Residue swaps in a minibinder against a PadR family regulator

The target is a PadR family transcriptional regulator from Paenibacillus: MNTLAYGLLSLLSYSPDSGYDLMLKIQSCWPAKHSQIYPLLSQMESEGYVRHVLVTQTDKPDKKVYSITDKGRDALRAWLTVPANDPVIRDELILKVFAMDQGDPDDMKRQLELRINYCRDRVHWLDRKIEFYSSKEPPPSRGMRLLLERGRFATQSDLNWAEWALEQLQDES

The starting design is a 77-residue minibinder: MTRKEAAELFFRAMPGGNYSESMVKDLLKRIPPDATKEEIVEAIAEYMKERGFGDEEEAKFLAELALEYPDFVKYRR

The site has two mostly helical patches. One surrounds target Tyr20, Asp21, Leu24 and Gln27. The other runs from target Leu114 to Pro138, mixing aromatic residues such as Trp125 and Phe132 with basic ones such as Arg128 and Lys129. Every structure and binding effect described here is a computational prediction, not a measurement. Each mutant carries swaps in the binder and is compared with the incumbent, the best design so far.

The mutant with histidine in place of Pro15, modelled with the target, is seemingly a stronger binder. In helix 1, proline rests against target Ser28, whereas histidine lies against Leu24 and Gln27 and hydrogen-bonds to the Leu24 backbone. A hydrogen-bond donor, which proline lacks, may suit this spot. His15 is kept.

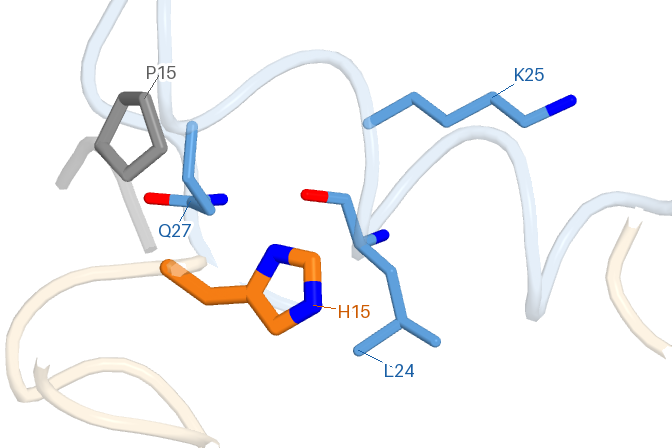
Histidine in place of Pro15 near target Leu24, Lys25 and Gln27, with the old binder laid onto the new pose, the old side chain gray, the new orange and target residues blue. Each close-up shows one of several predicted models, with close polar atoms joined by dashes; the text follows the consensus of the predictions, so the two can differ.

With serine in place of Asn18, the binder is expected to bind about as avidly as the incumbent. This loop residue keeps its hydrogen bond to target Gln27 but gives up packing there and a bond to the Ala32 backbone, both apparently dispensable. Asn18 stays.

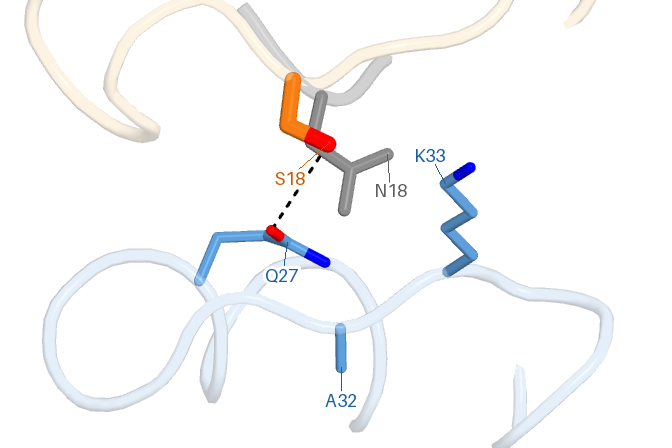
Serine in place of Asn18, with target Gln27, Ala32 and Lys33.

A mutant pairing serine in place of Asn18 with asparagine in place of Leu62 performs better than the incumbent in the prediction. Ser18 bonds to target Gln27 and touches Pro31. In helix 4, leucine only grazes target Lys129 and Tyr133, while asparagine hydrogen-bonds to both. Since serine alone changes little, the gain probably comes from giving these polar groups an amide partner. Both swaps are kept.

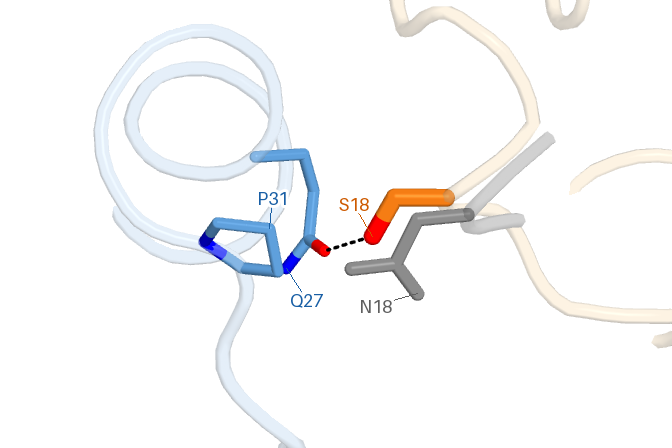
Serine in place of Asn18 beside target Gln27 and Pro31, with the old binder laid onto the new pose.

Evaluated with phenylalanine in place of Tyr47 and glutamine in place of Phe53, the binder is predicted to bind about as strongly as the incumbent. Position 47, in helix 3, goes from brushing target Tyr20 and Leu24 to packing against Leu24. Loop residue Gln53 covers target Leu24 and Lys25 as phenylalanine does, so a ring may be unnecessary there. Neither swap is kept.

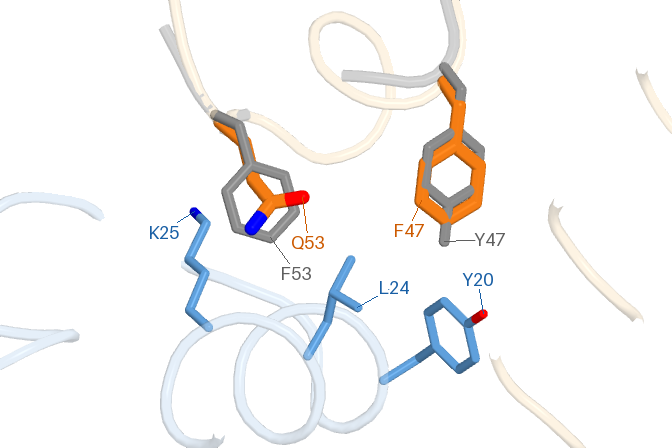
Glutamine in place of Phe53 and phenylalanine in place of Tyr47, with target Tyr20, Leu24 and Lys25.

The mutant with asparagine in place of Asp71 and proline in place of Arg76 shows better predicted binding. Asp71, in helix 5, sits near target Asp121, and the neutral amide plausibly relieves that repulsion while making little contact. In the following loop, arginine has no stable partner, whereas proline meets the nonpolar target Leu114. The backbone of binder Arg12 also gains a bond to target Arg122. Either swap could be responsible, and both are carried forward.

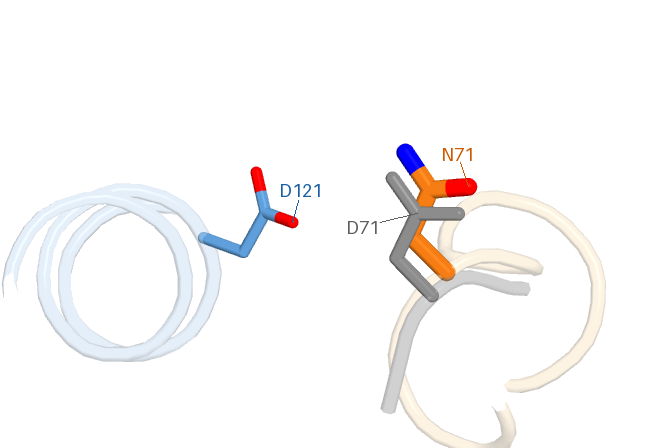
Asparagine in place of Asp71, with target Asp121.

With glutamine in place of Gly16 and tryptophan in place of Gly52, the modelled binder appears far weaker. These loop glycines only skim target Arg122 and Lys25, respectively. Gln16 reaches target Gln27, while Trp52 covers target Tyr20, Asp21 and Leu24 and bonds through its backbone to Lys63. However, the pose shifts, and binder Arg12 and Ala13 lose their backbone bonds to target Arg122, suggesting that the added bulk does not fit. Both glycines stay.

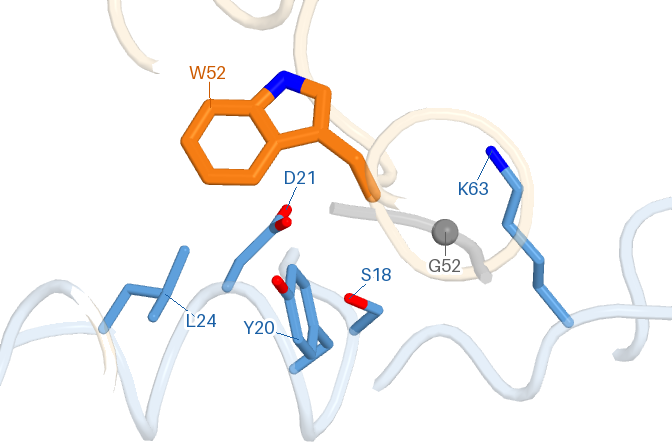
Tryptophan in place of Gly52 near target Ser18, Tyr20, Asp21, Leu24 and Lys63, with the old binder laid onto the new pose.

The binder with asparagine back in place of Ser18 should, by prediction, bind about as avidly as the incumbent. Both residues touch target Pro31 and hydrogen-bond to Gln27, asparagine to its backbone, so either small polar side chain seems adequate. Ser18 stays.

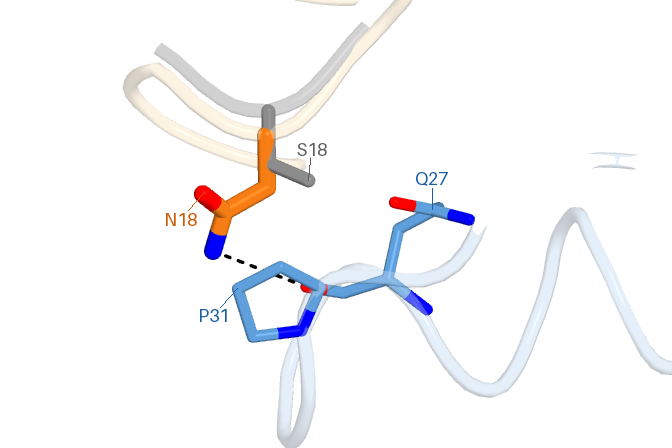
Asparagine in place of Ser18, with target Gln27 and Pro31.

The mutant with tyrosine in place of His15 and serine in place of Phe72 is predicted to perform far worse than the incumbent. Position 15 trades target Gln27 for Leu24. In helix 5, phenylalanine spans target Tyr118, Asp121, Arg122 and Trp125; serine adds a backbone bond to Arg122 but no longer reaches Tyr118. Losing the ring's broad surface may matter, though the swaps are not separated. Neither is kept.

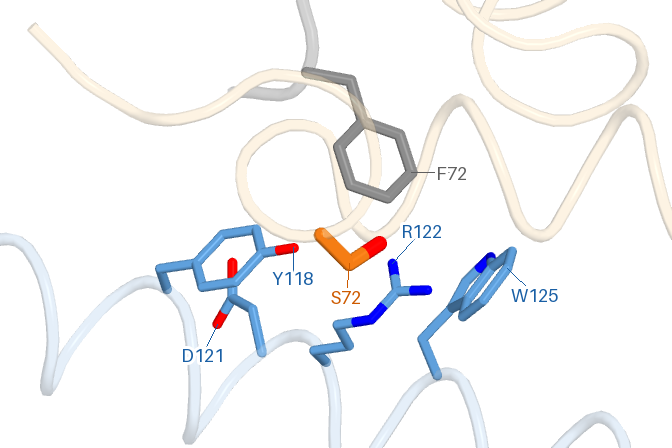
Serine in place of Phe72 near target Tyr118, Asp121, Arg122 and Trp125, with the old binder laid onto the new pose.

Evaluated with asparagine in place of Ser18 and aspartate in place of Leu65, the binder has far weaker computed binding than the incumbent. Asn18 repeats the contacts it makes harmlessly on its own, which points to position 65 in helix 4. Leucine there nestles against target Trp125, Arg128 and Lys129. Aspartate hydrogen-bonds to the tryptophan and forms salt bridges with both basic residues, but these apparently cannot replace nonpolar packing. The incumbent stands.

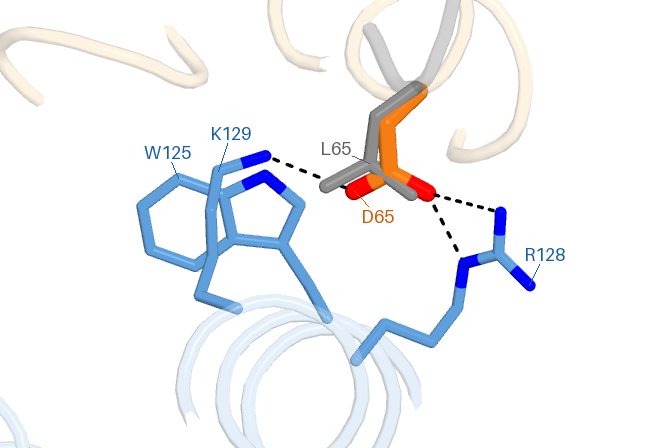
Aspartate in place of Leu65, with target Trp125, Arg128 and Lys129.

The mutant with serine in place of Gly52 and glutamine in place of Glu58 shows much poorer predicted binding. Ser52 gains a hydrogen bond to target Asp21. In helix 4, glutamate touches target Phe132, Tyr133 and Lys136 and bonds to Tyr133, whereas glutamine retains only Phe132. The pose shifts, perhaps through loss of the negative charge or of glycine's backbone freedom. Both swaps are dropped.

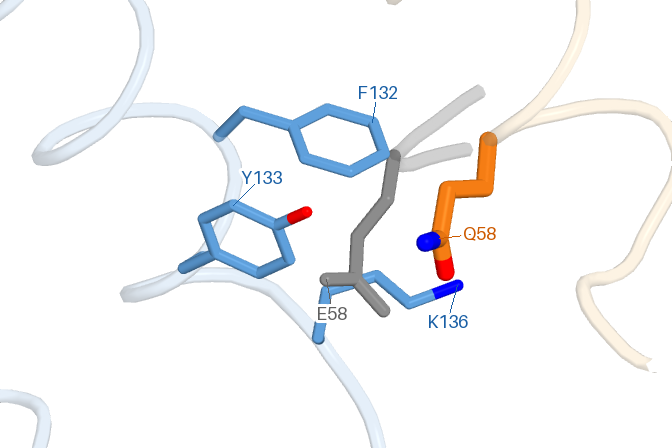
Glutamine in place of Glu58, with target Phe132, Tyr133 and Lys136.

With leucine in place of Ser18 and lysine in place of Arg51, the modelled mutant is seemingly a far weaker binder. Leucine touches target Pro31, but its side chain cannot hydrogen-bond to Gln27. In helix 3, lysine preserves arginine's salt bridge to target Asp21 and its contact with Tyr20 and Leu24, and adds a backbone bond to Lys25, but stops packing against Asp21. These modest changes do not clearly explain so large a drop. Neither swap is kept.

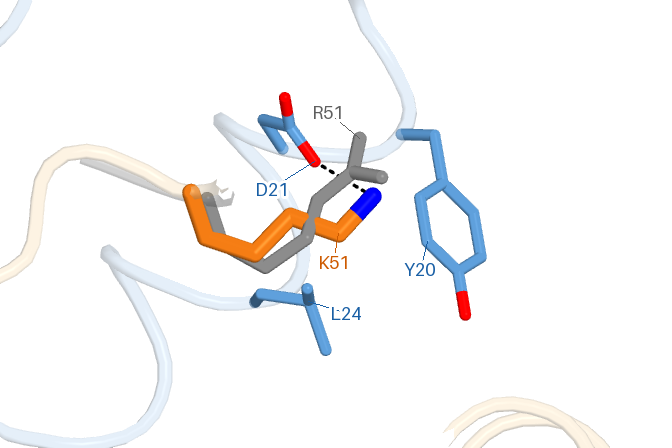
Lysine in place of Arg51, with target Tyr20, Asp21 and Leu24.

The binder with aspartate in place of Phe61 and phenylalanine in place of Tyr69 is expected to bind much less avidly than the incumbent. Phe61, in helix 4, lies across target Arg128, Lys129 and Phe132; aspartate forms salt bridges with the basic pair but leaves Phe132. Loop position 69 keeps target Asp121 and His124 but exchanges packing against Trp125 for a backbone hydrogen bond. The pose shifts, and lost aromatic packing at either position may be the cause. The incumbent remains.

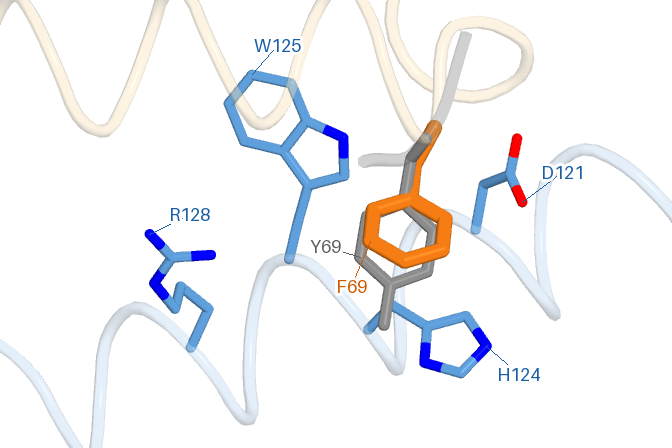
Phenylalanine in place of Tyr69, with target Asp121, His124, Trp125 and Arg128.

The mutant with phenylalanine in place of Arg51 and isoleucine in place of Glu57 performs far worse than the incumbent in the prediction. Phe51 still covers target Tyr20, Asp21 and Leu24 but cannot form the Asp21 salt bridge. Ile57, in helix 4, keeps target Phe132 but loses the bridge to Lys136. Packing alone seems a poor substitute for at least one of these charge pairs. Both swaps are discarded.

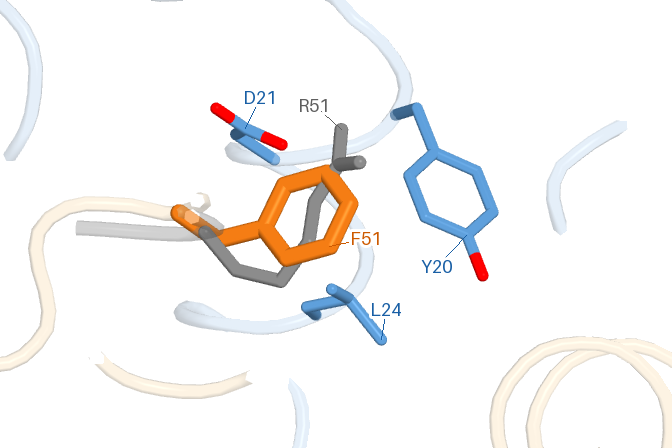
Phenylalanine in place of Arg51, with target Tyr20, Asp21 and Leu24.

Evaluated with tyrosine in place of Phe72, the binder is predicted to bind far more weakly than the incumbent. Tyrosine keeps target Tyr118, Asp121 and Arg122 and adds a backbone bond to Asp121, but loses Trp125. Binder Arg12 and Ala13 also lose their bonds to target Arg122. The hydroxyl may displace a closely fitted ring, since of the residues tried here only phenylalanine reaches both target Tyr118 and Trp125. Phe72 stays.

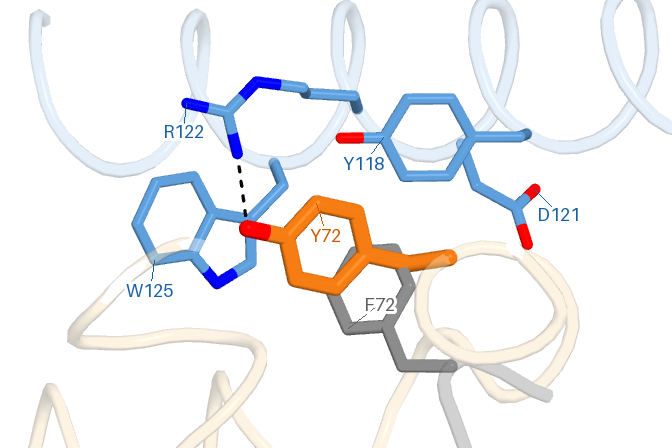
Tyrosine in place of Phe72, with target Tyr118, Asp121, Arg122 and Trp125.

The mutant with phenylalanine in place of Tyr47 and lysine in place of Leu65 shows much poorer predicted binding. It cannot be placed reliably on the target, so its contacts are unknown. Tyr47 makes little contact, and Phe47 is tolerated alongside Gln53. Lys65 is thus the likelier, though unproven, cause, putting positive charge where leucine meets target Trp125, Arg128 and Lys129. Neither swap is kept.

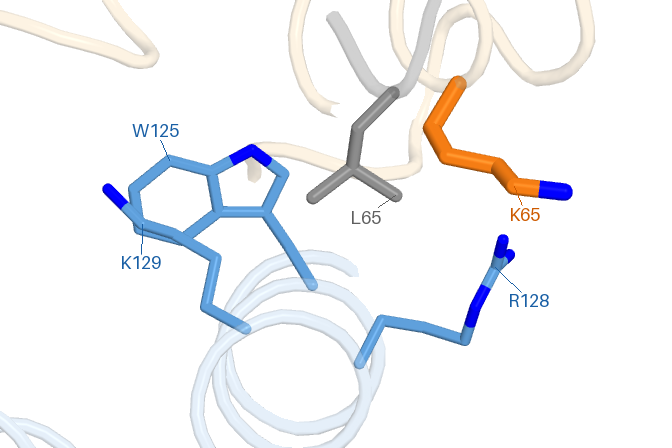
Lysine in place of Leu65 near target Trp125, Arg128 and Lys129, with the mutant laid onto the earlier design's pose.

The best design carries His15, Ser18, Asn62, Asn71 and Pro76, has a confidently modelled interface, and is predicted to bind far better than the start: MTRKEAAELFFRAMHGGSYSESMVKDLLKRIPPDATKEEIVEAIAEYMKERGFGDEEEAKFNAELALEYPNFVKYPR

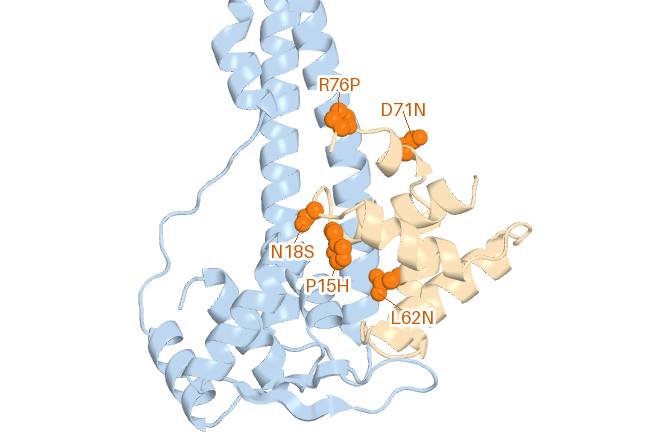
The final complex, with the target pale blue, the binder pale orange and side chains that differ from the start as orange spheres.

The predictions favor a binder that lays nonpolar and aromatic side chains along the target helix bearing Trp125. The evidence is clearest for binder Leu65 and Phe72, with joint support for Phe61 and Tyr69. Around this core they favor matched polar partners, though mostly on the evidence of paired swaps: Arg51 for target Asp21, Glu57 for target Lys136, and Glu58 and Asn62 for target Tyr133. They also favor histidine at binder position 15, serine or asparagine at 18, and neutral Asn71 together with Pro76. They disfavor charge at 65 and tyrosine at 72. With less certainty about the individual swaps, they also disfavor shrinking the rings at 61 and 72, removing the outer salt bridges, and enlarging the loop glycines at 16 and 52.